The target was a bacterial MalT-like TPR region domain-containing protein.

Target sequence: MSKRIEPKRKTPLEILRDLRDGHQEASGQGPVEAQRYLEKVLSSQHSLPNAVKFFAYDFLVEASYLAGEAERCLEAIAAAQRYLPSAQEETGREIQDYLPELRFCERGIGLLADSGEIEQALALCDQALELGLGRAYESKRQSLERRL

Starting minibinder sequence: DPFIEFMFRIFRALGRLFRRAGRSSREVEEAEIRMARRSLERGLASASDAEELIRYAREDVRRESDEDDQ

All structures and outcomes described here were computed, and binding was never measured.

The first trial examined three changes in the binder's first helix: Phe3 to Arg, Phe6 to Leu and Arg9 to Asn. The predicted result was greatly reduced binding. Originally, Phe3 lay against target Ala78 and Arg82, Phe6 against target Ile77, Ala78, Gln81 and Gln120, and Arg9 formed a salt bridge with target Glu117. The variant could not be placed reliably. Losing two aromatic rings may have mattered, but no change was isolated.

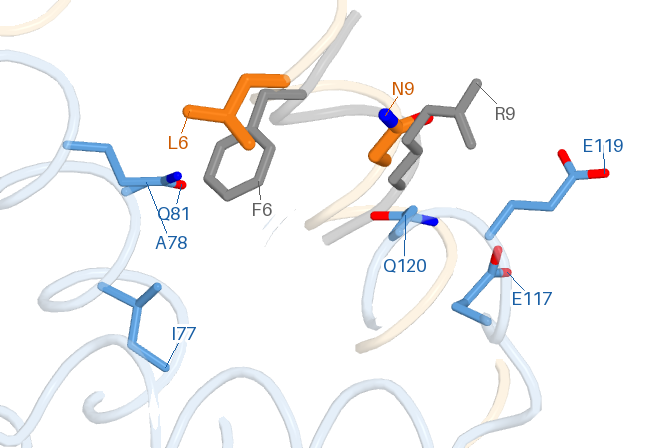
Binder Phe6 to Leu and Arg9 to Asn near target Ile77, Gln81, Glu117 and Gln120, with old side chains gray, new ones orange and target residues blue. Dashes in these pictures mark polar contacts in a single prediction; the discussion ignores those that don't recur across predictions.

Met35 to Phe, in the second helix, was flagged for a large predicted affinity loss. The methionine had rested against target Glu71 and Glu75, and no dependable complex emerged with phenylalanine. In this design, a rigid ring may have fitted less easily than a flexible chain.

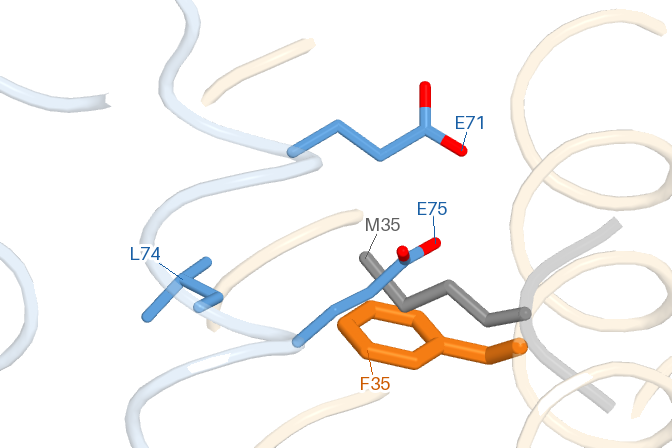
Binder Met35 to Phe beside target Glu71, Leu74 and Glu75.

With Met35 changed to Leu instead, binding was expected to be much poorer than in the starting design. The binder's position was again uncertain, so hydrophobic character alone apparently could not replace methionine's fit against target Glu71 and Glu75.

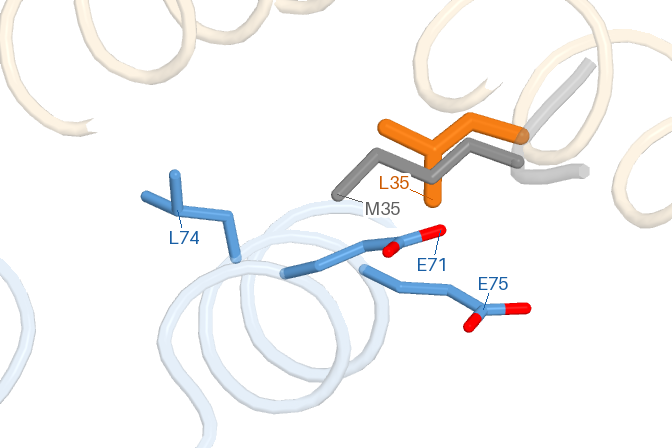
Binder Met35 to Leu with target Glu71, Leu74 and Glu75.

Evaluating Leu17 to His, in the first helix, suggested poorer predicted binding. Leucine had touched target Ser115, whereas histidine met target Ala70, and binder Arg16 lost its salt bridge to target Glu117. The more polar ring may have unsettled this end of the helix. The starting design remained the current lead.

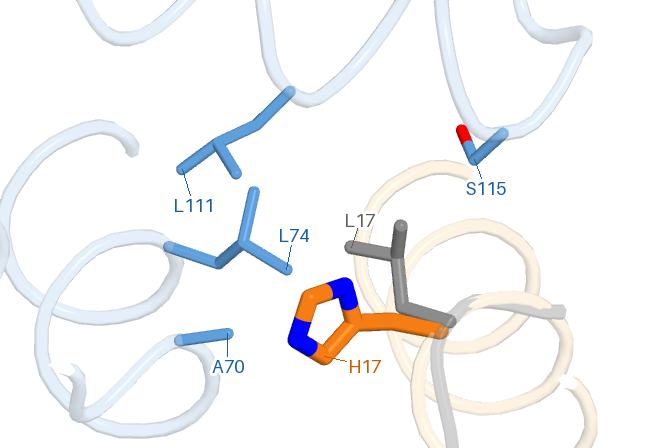
Binder Leu17 to His among target Ala70, Leu74, Leu111 and Ser115.

The next trial examined Arg9 to Ala, which was predicted to enhance binding. The salt bridge to target Glu117 disappeared, but alanine sat against both that residue and target Gln120, and binder Phe6 gained contact with target Leu124. A small, helix-favoring residue probably let the first helix settle more snugly. This variant became the current lead.

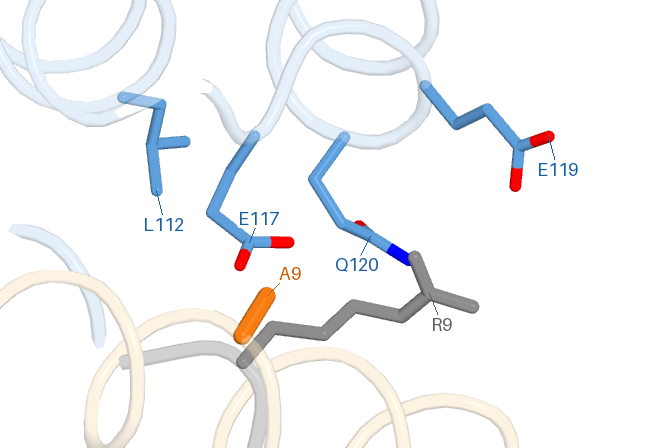
Binder Arg9 to Ala near target Leu112, Glu117 and Gln120.

Arg42 to Asp, in the second helix, registered a large computed loss of affinity. Arginine had paired with target Glu75, and the aspartate variant had no reliable placement. Reversing the charge removed that attraction, evidently without compensation in this design.

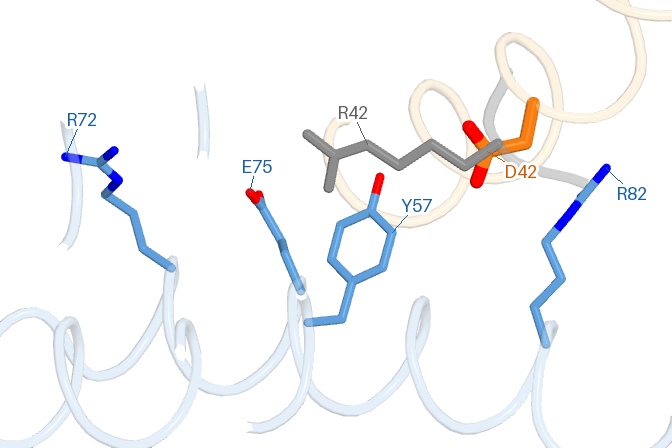
Binder Arg42 to Asp with target Tyr57, Arg72, Glu75 and Arg82.

When Met35 was changed to Val, the modelled binding was poorer. Methionine touched target Glu75 in the current lead. Valine reached both Glu71 and Glu75, but binder Phe18 lost contact with target Glu71. The short, branched side chain may have altered how the two helices met the target.

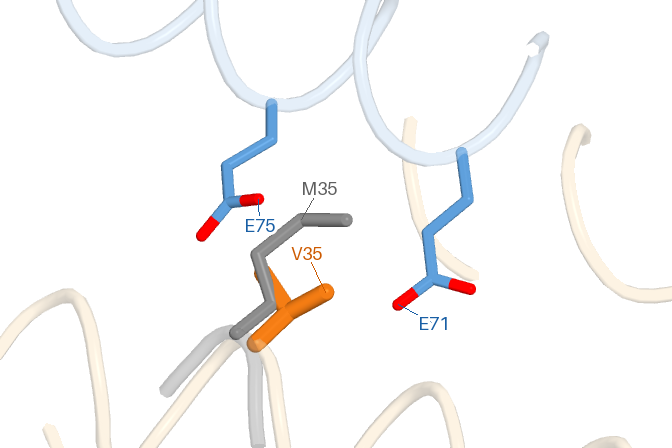
Binder Met35 to Val beside target Glu71 and Glu75.

Assessment of Arg34 to Leu, Arg42 to Gln and Leu44 to Phe together pointed to weaker predicted binding. In the second helix, Leu34 had no lasting target contact in place of the salt bridge to Glu71. Gln42 exchanged the salt bridge to target Glu75 for hydrogen bonds with target Tyr57 and Tyr83. In the following loop, Phe44 kept leucine's contacts with target Ala79, Arg82 and Tyr83. Binder Met7 and Asp49 gained contacts with target Ala78 and Arg82, respectively, but the two lost salt bridges may have counted for more.

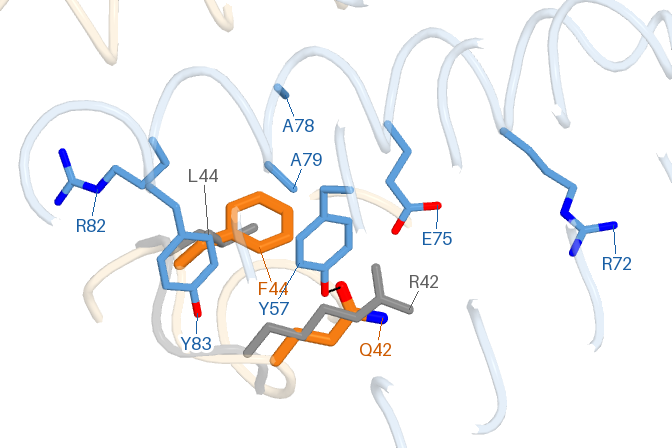
Binder Leu44 to Phe and Arg42 to Gln near target Tyr57, Glu75, Ala79, Arg82 and Tyr83.

A further trial combined Leu17 to Ile, Met35 to Phe and Leu44 to Val, and the prediction was enhanced binding. Ile17 rested on target Ala70, which leucine had only grazed. Phe35 added target Leu74 to the existing Glu75 contact, while Val44 gave up target Tyr83 but kept Ala79 and Arg82. Binder Arg42 also reached target Tyr57. Improved hydrophobic fit was a plausible cause, though no single change could be credited. Phe35 had fared badly in the starting design, so its effect apparently depended on the surrounding sequence. All three changes entered the current lead.

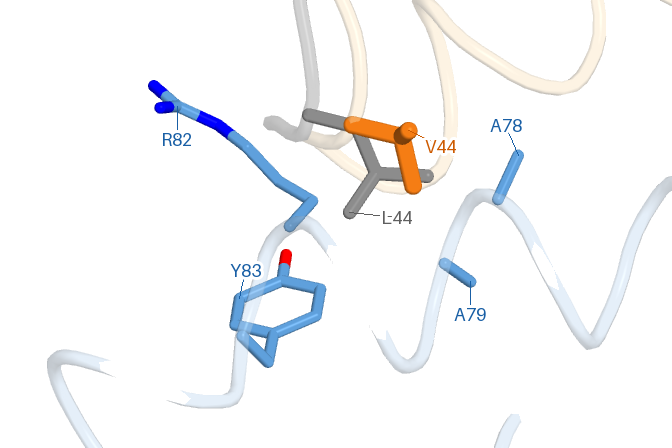
Binder Leu44 to Val with target Ala78, Ala79, Arg82 and Tyr83.

Ala9 to Ser, Ala13 to Phe and Leu14 to Met, all in the first helix, were jointly flagged for a large predicted affinity loss. Ser9 kept alanine's contacts. Phe13 spread over target Ala70, Glu71, Leu74 and Ser115, where alanine had made only slight contact, and Met14 lost target Leu74. Binder Ile17, Arg34 and Arg42 lost their links to target Ala70, Glu71 and Tyr57, respectively. The added bulk may have displaced neighboring side chains, and the changes were discarded.

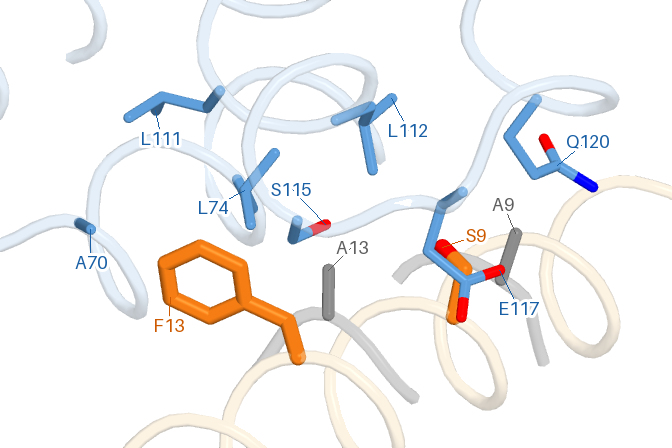
Binder Ala13 to Phe and Ala9 to Ser near target Ala70, Leu74, Ser115, Glu117 and Gln120.

With Phe3 changed to Trp, Ala13 to Lys and Arg34 to Trp, binding was expected to be much poorer. Trp3 hydrogen-bonded to the backbone of target Ala78 but lost Gln81, and Lys13 reached target Leu74, Ser115 and the Leu111 backbone. Trp34 gave up the salt bridge to target Glu71 without replacing it. Binder Ile17, Phe35 and Arg42 also shed contacts. Crowding at position 13 and the missing charge at 34 were both possible causes, but the trial could not separate them.

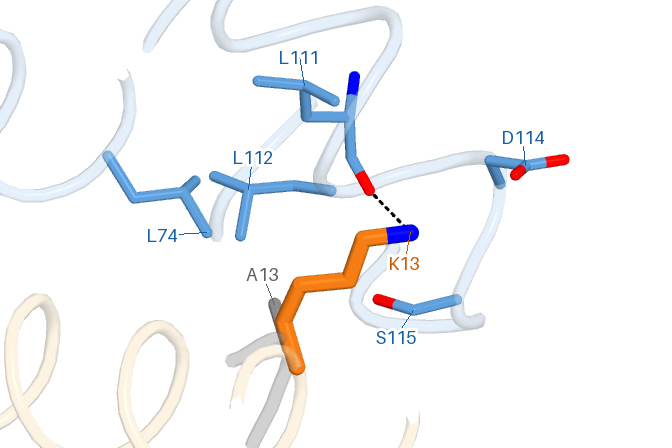
Binder Ala13 to Lys among target Leu74, Leu111, Leu112 and Ser115.

Evaluating Arg42 to Asp on the current lead suggested better predicted binding. Arginine had by then formed salt bridges with target Glu39 and Glu75. Aspartate paired with target Arg72 instead, hydrogen-bonded to target Tyr57 and kept a backbone hydrogen bond to target Tyr83. Binder Ile10 gained target Leu112, although Ile17 lost target Ala70, Phe35 lost target Leu74, and Val44 lost its backbone bond to target Arg82. The same change had been very unfavorable earlier, so the intervening changes at 17, 35 and 44 may have positioned aspartate to reach its partners. It was carried forward.

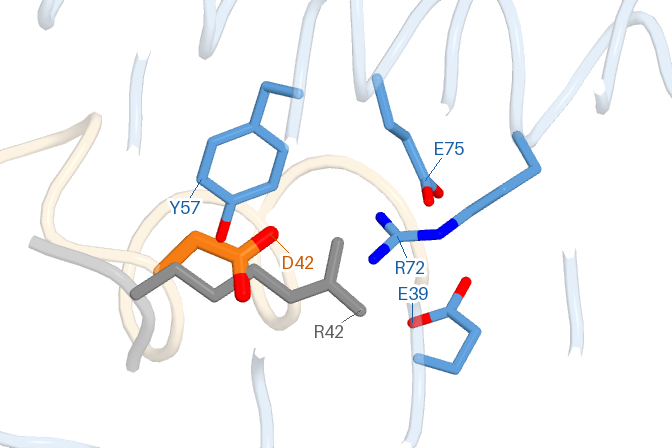
Binder Arg42 to Asp with target Glu39, Tyr57, Arg72 and Glu75.

Another trial examined Glu5 to Arg, Phe6 to Lys and Arg38 to Tyr, for which the prediction was sharply reduced binding. Glu5 had only brushed target Gln120, but Phe6 had nestled among target Ile77, Gln81, Leu112, Gln120 and Leu124, and Arg38 had paired with target Glu75. No trustworthy complex was obtained. Placing a charge in a largely hydrophobic site and removing a salt bridge could each have contributed.

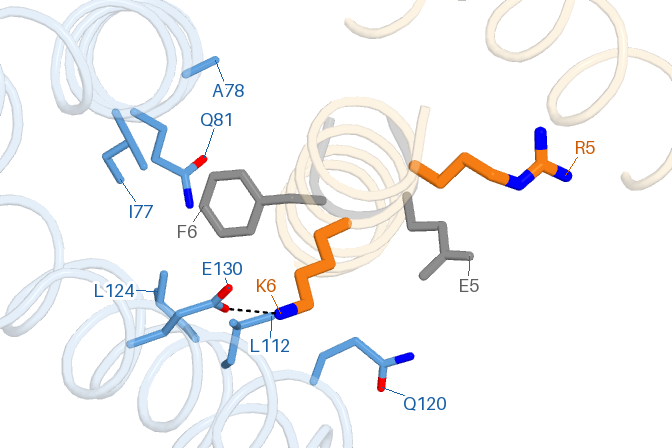
Binder Phe6 to Lys and Glu5 to Arg near target Ile77, Gln81, Leu112, Gln120 and Leu124.

Leu40 to Arg, in the second helix, registered a large computed affinity loss. Neither residue touched the target consistently, yet the binder shifted, separating Phe6 from target Gln120 and Phe35 from target Glu75. Leucine may have supported the binder's own fold in a way that a charged residue could not.

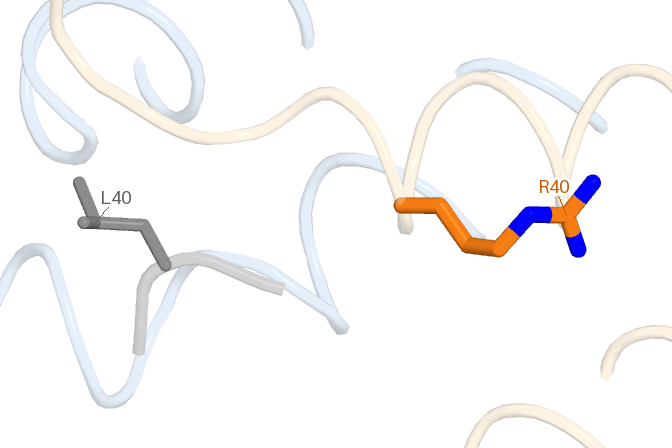
Binder Leu40 to Arg, with the old binder overlaid on the new pose and no target residue close enough to draw.

When Ala50, in the third helix, was changed to Arg, the modelled binding was far poorer. Neither side chain had a stable target contact, and binder Val44 regained its backbone hydrogen bond to target Arg82. The contacts did not explain the result.

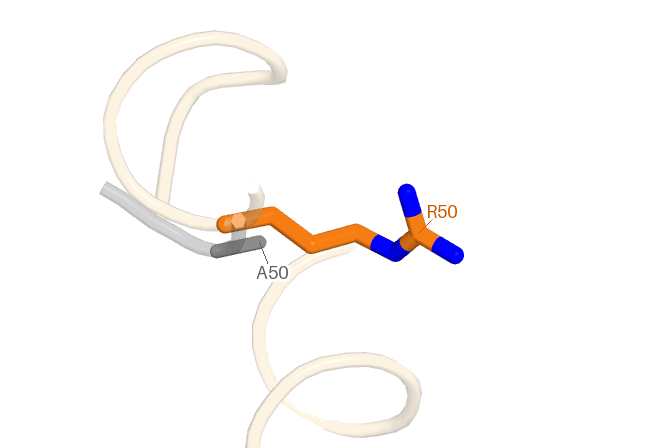
Binder Ala50 to Arg, with no target residue near enough to show.

Assessment of Arg16 to Lys, in the first helix, indicated essentially unchanged predicted binding. Lysine preserved the packing and backbone hydrogen bond with target Ser115 and the salt bridge to target Glu117, suggesting that either long, positive side chain served. The current lead kept arginine.

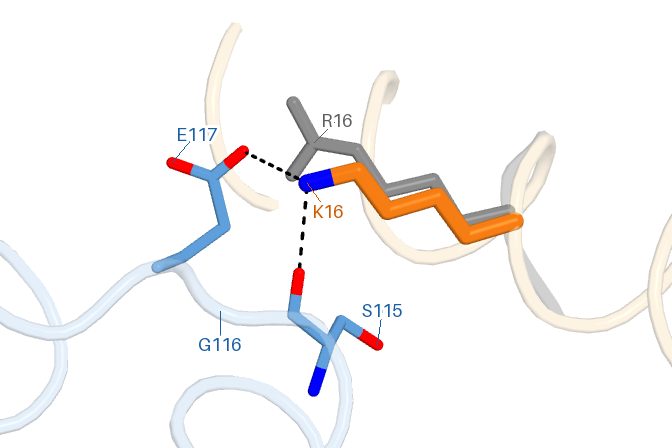
Binder Arg16 to Lys beside target Ser115, Gly116 and Glu117.

The best design overall carried Arg9 to Ala, Leu17 to Ile, Met35 to Phe, Arg42 to Asp and Leu44 to Val. Its interface was modelled with confidence, and its predicted binding was far better than that of the starting design.

Final sequence: DPFIEFMFAIFRALGRIFRRAGRSSREVEEAEIRFARRSLEDGVASASDAEELIRYAREDVRRESDEDDQ

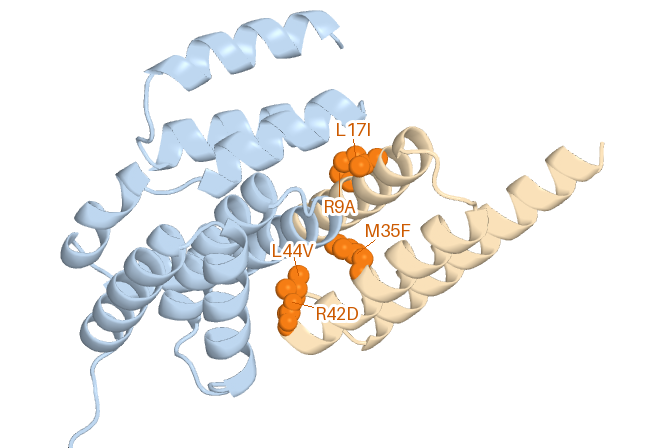
The whole final complex, with the target pale blue, the binder pale orange and side chains that differ from the start as orange spheres.

The predictions favored a hydrophobic first-helix face, with binder Phe3, Phe6, Ile10 and Leu14 covering target Leu74, Ile77, Gln81, Arg82, Leu112 and Leu124. Alanine was preferred to arginine at binder position 9 and was retained at 13, where larger residues appeared only in unfavorable combinations. Around this face, the predictions favored positive binder residues: Arg12 and either Arg16 or Lys16 for target Glu117, Arg20 for the target Asp114 backbone, Arg34 for target Glu71 and Arg38 for target Glu75. Binder Ile17, Phe35 and Val44 were favored as a set, and Asp42, facing target Tyr57 and Arg72, was favored only once they were present.

The predictions weighed against histidine at binder position 17, leucine or valine at 35, and arginine at 40 or 50, even though those last two positions lay outside the interface. Combinations that removed Phe6, Arg34 or Arg38 also fared poorly, although those losses were never tested alone.